The target was a DinB-like domain-containing protein from Anaerolineales.

Target sequence, possibly a single domain: MTSIIENLLDALDSSRERLLVALDNLPDEALLAPNTVGSWSVADLLVQQTAWESELVTGLMRISQGKKPARLLAALENAEEYGRLRYEENKGRDLDRIFDDLPQVRMQVEEWLEEFSEKQLSQKGHFAWLKKRSLAELIAQLTYEHELRYLPQVEALAAKWQPPADDMTLSLTPRQNGQKEDEG

Starting minibinder sequence: GRKKLTLPFLLEFHRGNAELKKIKNEMRALGMPESFVKEAFYIGREIIMQGKAEEILKILKEIVEEKKQ

All structures and outcomes here were predicted rather than measured, and real binding may differ.

The first candidate carried p.Thr6Ser in the binder's N-terminal loop and p.Arg45Lys in its second helix, and was inferior by the score to the starting design, which remained the baseline. Serine, lacking threonine's methyl group, lost the contact with target Phe99. Lysine kept the salt bridge to target Glu111 but no longer lay against target Met107. Either loss could have been responsible.

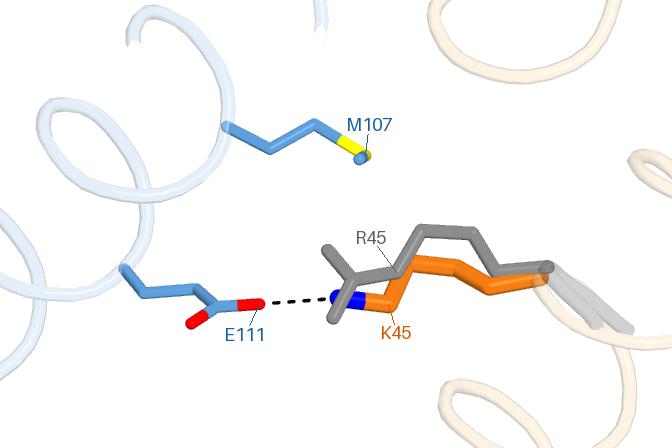
The p.Arg45Lys mutation beside target Met107 and Glu111, with the old side chain gray, the new one orange and target residues blue. These views use one predicted model apiece and draw its polar contacts as dashes; the text goes by what most predictions agree on, which may be fewer bonds.

Two mutations in the first helix, p.Leu10Met and p.Lys21Arg, also gave an inferior candidate. Methionine retained leucine's contacts with target Phe99 and Pro103 but lost target Leu20. Arginine preserved the salt bridges to target Asp13 and Glu110, while its packing shifted from Glu110 to target Leu9. Binder Arg28 also lost its bridge to target Glu114.

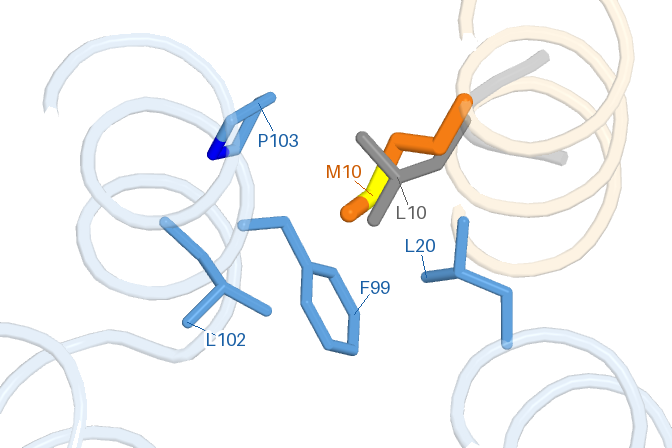
The p.Leu10Met mutation among target Leu20, Phe99, Leu102 and Pro103.

Combining p.Ala18Arg in the first helix with p.Tyr42Glu in the second proved superior by the score. Alanine had only grazed target Asp13, whereas arginine rested against it and paired with target Glu17. Tyrosine had brushed target Glu111, and its replacement found no lasting partner. A long, positive side chain plausibly suited this acidic patch, although the two contributions were not separated. Both mutations entered the baseline.

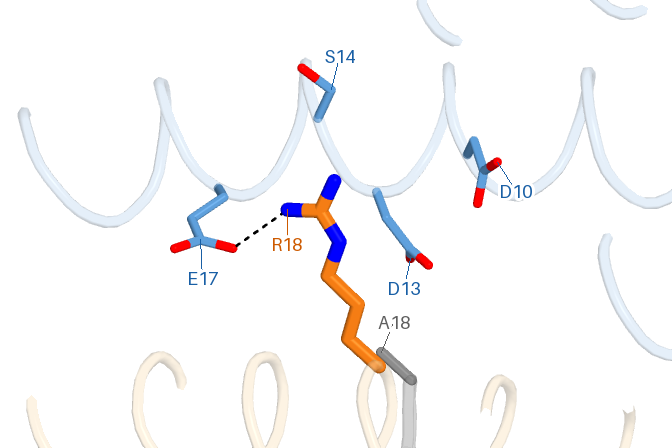
The p.Ala18Arg mutation facing target Asp10, Asp13, Ser14 and Glu17.

With p.Glu46Asp, in the second helix, the candidate was about level with the baseline and was not retained. The side chain became shorter but kept its charge, and neither version engaged the target consistently.

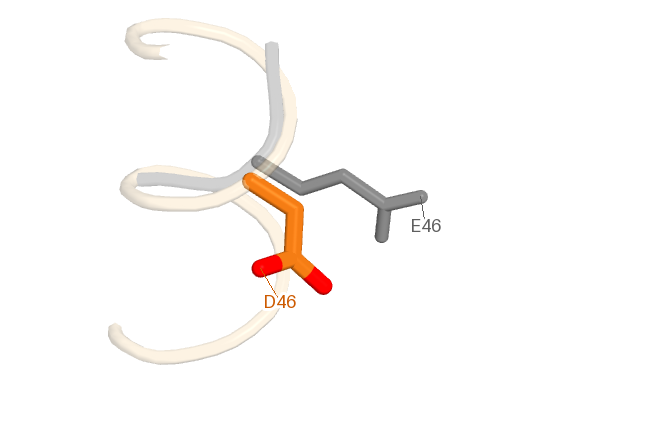
The p.Glu46Asp mutation, with no target residue near enough to draw.

At the N-terminus, p.Gly1Met made no appreciable difference and was set aside. Glycine had made marginal contact with target Asp182, and the larger, hydrophobic methionine settled against nothing on the target.

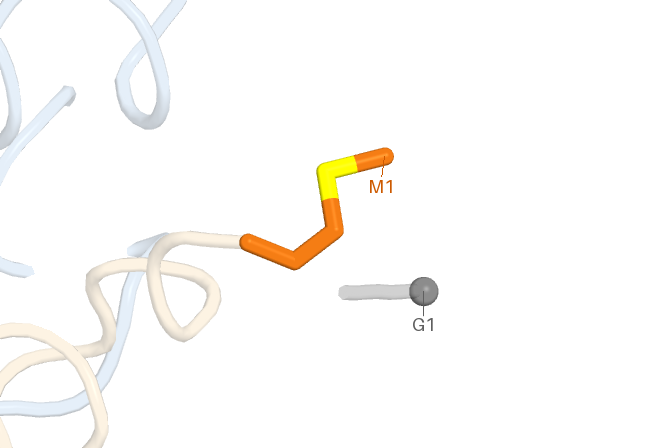
The p.Gly1Met mutation, with the old binder superposed on the new pose and no target residue within drawing range.

The candidate bearing p.Asn25Val, in the first helix, was likewise comparable to the baseline, which stood. Polar asparagine and small, nonpolar valine both only skimmed target Glu6.

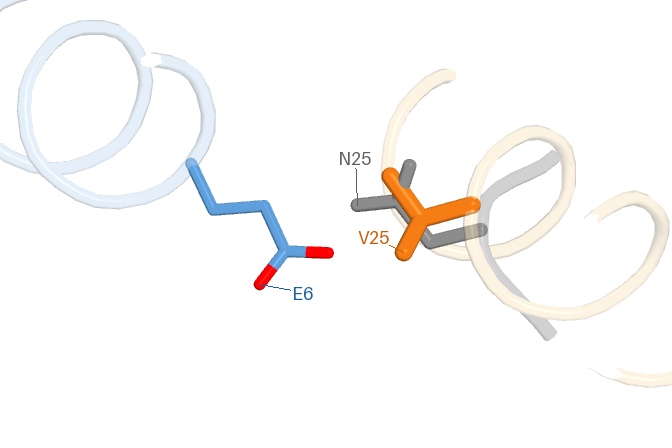
The p.Asn25Val mutation beside target Glu6.

Together, p.His14Arg and p.Lys24Asn in the first helix were far inferior by the score. Binder His14 had nestled among target Asp13, Arg16, Glu17 and Leu20, hydrogen bonding to Glu17 and the Asp13 backbone, while binder Lys24 had paired with target Glu114. The candidate could not be placed reliably, so its contacts were unknown. Arginine may have fitted poorly beside target Arg16, and neutral asparagine could not supply a salt bridge.

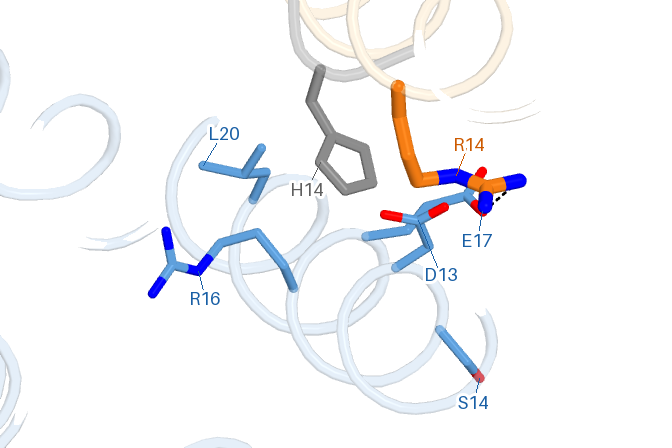
The p.His14Arg mutation among target Asp13, Ser14, Arg16, Glu17 and Leu20.

On its own, p.Arg15Ala in the same helix produced an inferior candidate. Truncation removed a salt bridge to target Glu17. New contacts, from binder Lys4 to target Asp96 and binder Leu11 to target Asp24, apparently did not compensate for that charge pair.

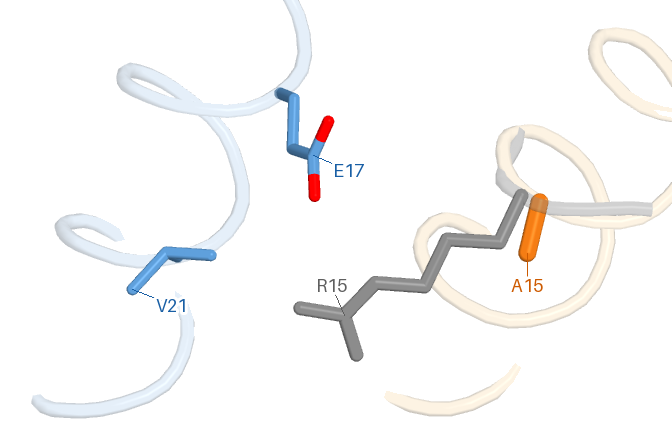
The p.Arg15Ala mutation near target Glu17 and Val21.

The pairing of p.Arg18Pro in the first helix with p.Met49Leu in the second was markedly inferior. Arginine had engaged target Asp13 and Glu17, methionine had lacked a stable target partner, and the candidate yielded no dependable complex. Proline, which is uncharged and disrupts helical hydrogen bonding, was the likelier cause, though it was not tested alone.

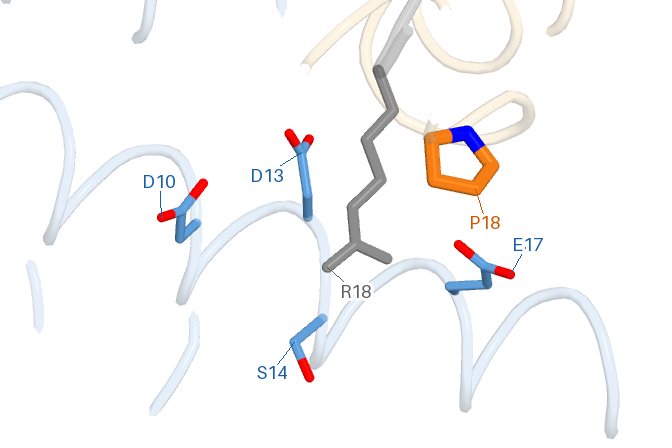
The p.Arg18Pro variant superposed on the earlier pose, beside target Asp10, Asp13, Ser14 and Glu17.

At the same position, p.Arg18Asn alone was inferior by the score. Asparagine still lay against target Asp13 but lacked the salt bridge to target Glu17, suggesting that arginine's charge and reach mattered.

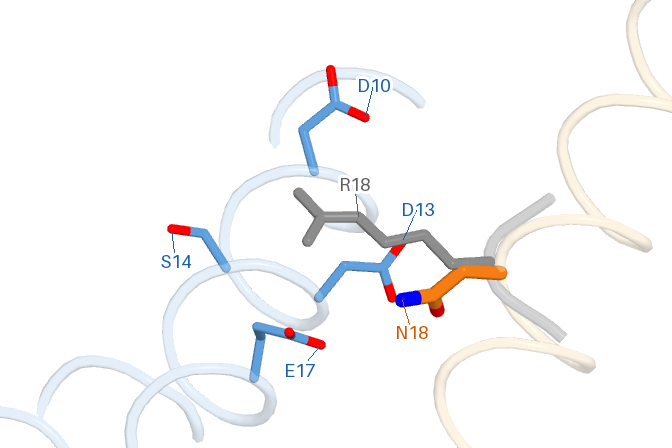
The p.Arg18Asn mutation opposite target Asp10, Asp13, Ser14 and Glu17.

Introducing p.Arg18Leu and p.Lys24Trp into the first helix left the candidate greatly inferior. Leucine touched target Asp13 and tryptophan leaned on target Glu114, but the former salt bridges to target Glu17 and Glu114 disappeared, as did that from binder Arg28 to Glu114. New bridges joined binder Lys38 and Arg45 to target Glu115 and Glu110, respectively. Even so, hydrophobic groups seemed poor substitutes for positive charges on this acidic surface.

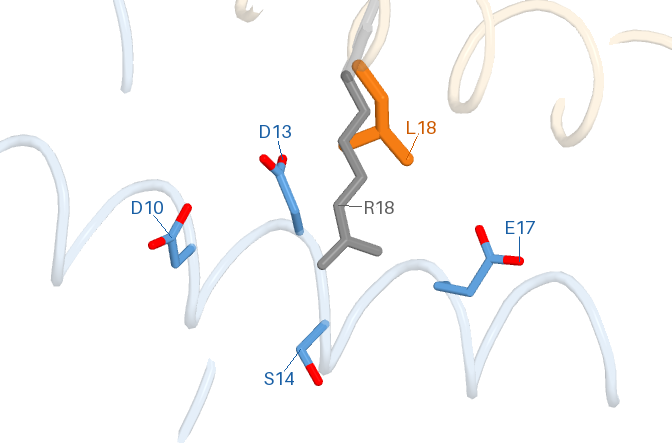
The p.Arg18Leu mutation alongside target Asp10, Asp13, Ser14 and Glu17.

A candidate with p.Thr6Ile in the loop and p.His14Lys in the first helix was far inferior as well. Threonine had no persistent target contact in this baseline, whereas histidine hydrogen bonded to target Asp13 and Glu17. No trustworthy arrangement emerged, perhaps because flexible, charged lysine could not reproduce the fit of the histidine ring.

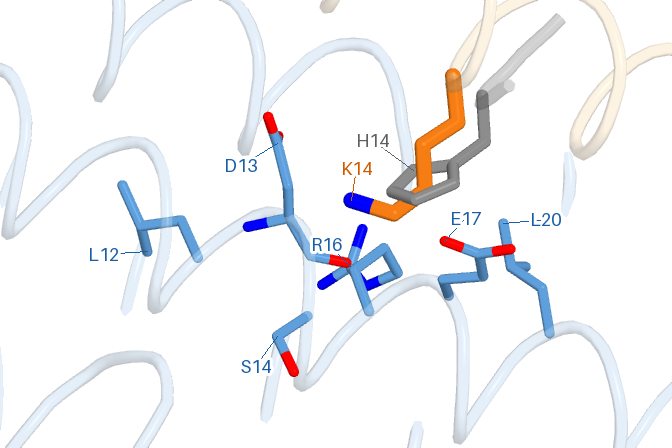
The p.His14Lys mutation with target residues including Asp13, Arg16, Glu17 and Leu20.

The single mutation p.Asn25Phe, in the first helix, was superior by the score and joined the baseline. Where asparagine had scarcely reached target Glu6, phenylalanine packed against target Ile5, Glu6 and Leu9. Since valine had changed little, hydrophobicity alone seemed insufficient; the side chain probably also had to be large enough to reach this patch.

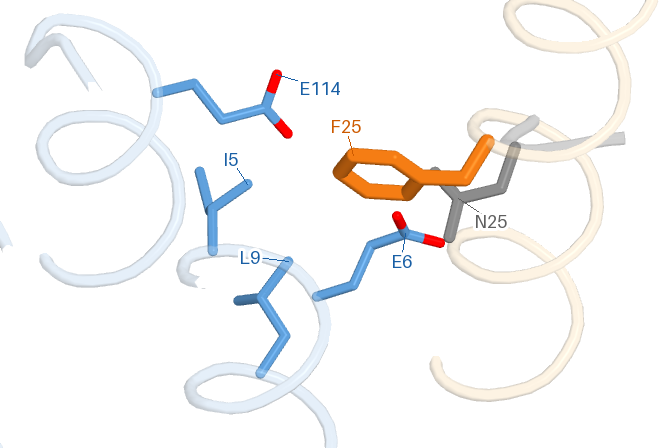
The p.Asn25Phe mutation near target Ile5, Glu6, Leu9 and Glu114.

Against this baseline, p.Leu11Met with p.His14Tyr, both in the first helix, was substantially inferior. Methionine kept leucine's contacts with target Leu20 and Val21 and added target Asp24. Tyrosine hydrogen bonded to target Arg16 and reached target Pro103, but gave up histidine's bonds to target Asp13 and Glu17. Binder Arg15 also lost its bridge to Glu17, so the larger ring may have disturbed the surrounding polar network.

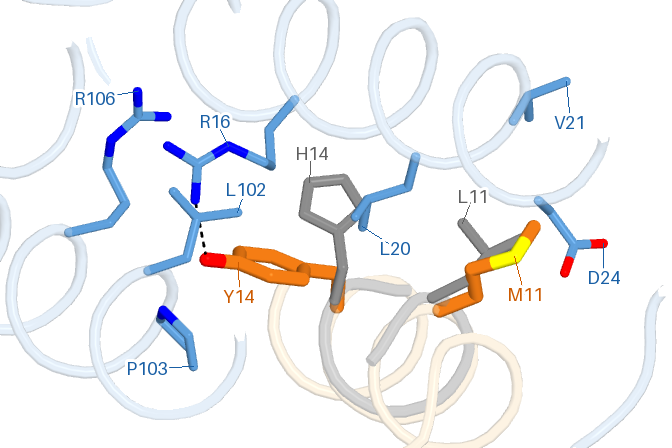
The p.His14Tyr and p.Leu11Met mutations with target residues including Arg16, Leu20, Val21, Asp24 and Pro103.

Next, p.Leu7Lys and p.Phe13Ile, both in the first helix, gave a superior candidate and were carried forward. Lysine preserved leucine's packing against target Leu23, Asp24 and Phe99, adding a hydrogen bond to the target Leu26 backbone and a salt bridge to target Asp28. Isoleucine lost phenylalanine's contacts with target Pro103 and Met107, while binder Leu5 gained one with Phe99. Lysine's nonpolar stem and charged tip offered a plausible explanation, but neither mutation was isolated.

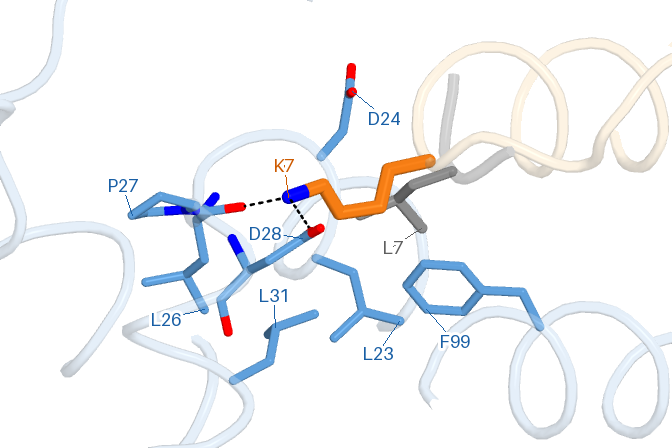
The p.Leu7Lys mutation with target residues including Leu23, Asp24, Leu26, Asp28 and Phe99.

The adjacent mutations p.His14Tyr and p.Arg15Asn were far inferior by the score. Both original residues had gripped target Glu17 from the first helix, one by a hydrogen bond and the other by a salt bridge. Replacing them may have dismantled that anchor, although the candidate's placement was too uncertain to assign contacts.

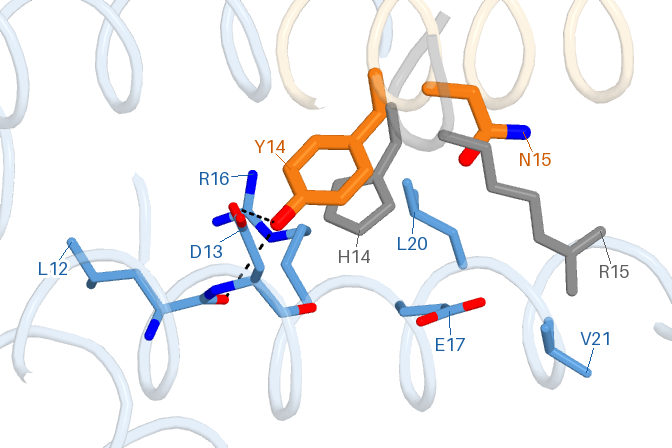
The p.His14Tyr and p.Arg15Asn mutations with target residues including Asp13, Arg16, Glu17 and Leu20.

Also in the first helix, p.His14Asn with p.Phe25Ser was inferior to the baseline. Asparagine kept the hydrogen bond to the target Asp13 backbone and the contacts with target Arg16 and Leu20, but lost target Glu17. Serine surrendered the packing against target Ile5 and Leu9 and merely brushed target Glu6. Either change could have contributed.

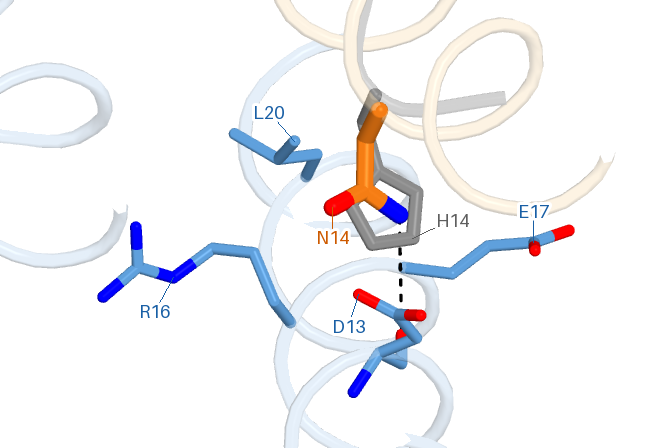
The p.His14Asn mutation among target Asp13, Arg16, Glu17 and Leu20.

The best design thus carried p.Leu7Lys, p.Phe13Ile, p.Ala18Arg, p.Asn25Phe and p.Tyr42Glu. It was far superior to the start by the score, and its interface was predicted with confidence.

Final sequence: GRKKLTKPFLLEIHRGNRELKKIKFEMRALGMPESFVKEAFEIGREIIMQGKAEEILKILKEIVEEKKQ

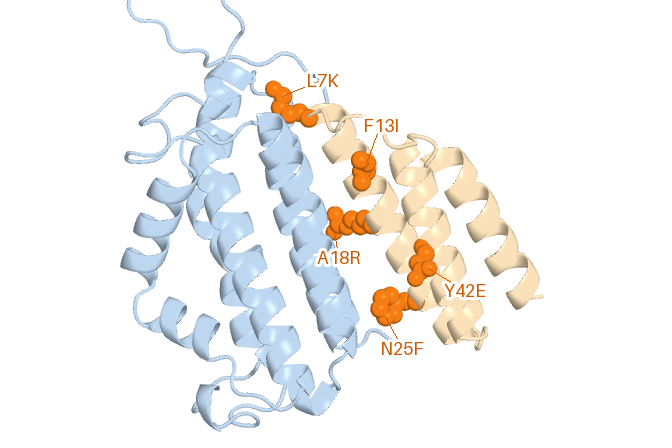
The whole final complex, with the target pale blue, the binder pale orange and side chains differing from the start as orange spheres.

Overall, the predictions favored a binder helix presenting positive side chains to the target's acidic face. At its center, binder His14 hydrogen bonded to target Asp13 and Glu17, while binder Arg15 and Arg18, each supported by a single-mutation comparison, paired with Glu17. Further salt bridges linked binder Lys21 to target Asp13 and Glu110, binder Lys24 and Arg28 to target Glu114, and binder Arg45 to target Glu111.

Nonpolar packing flanked this center. The predictions favored a large aromatic residue at binder position 25, against target Ile5 and Leu9. Toward the other end, binder leucines 5, 10 and 11 covered target Leu20, Val21, Phe99 and Pro103, and binder Lys7 combined packing with a bridge to target Asp28. The substitutions tried at binder positions 1 and 46 mattered little. The predictions disfavored neutral replacements for binder Arg15 or Arg18 and, on the evidence of paired mutations only, proline within the first helix, loss of charge at position 24, and replacement of His14, especially by arginine, lysine or tyrosine.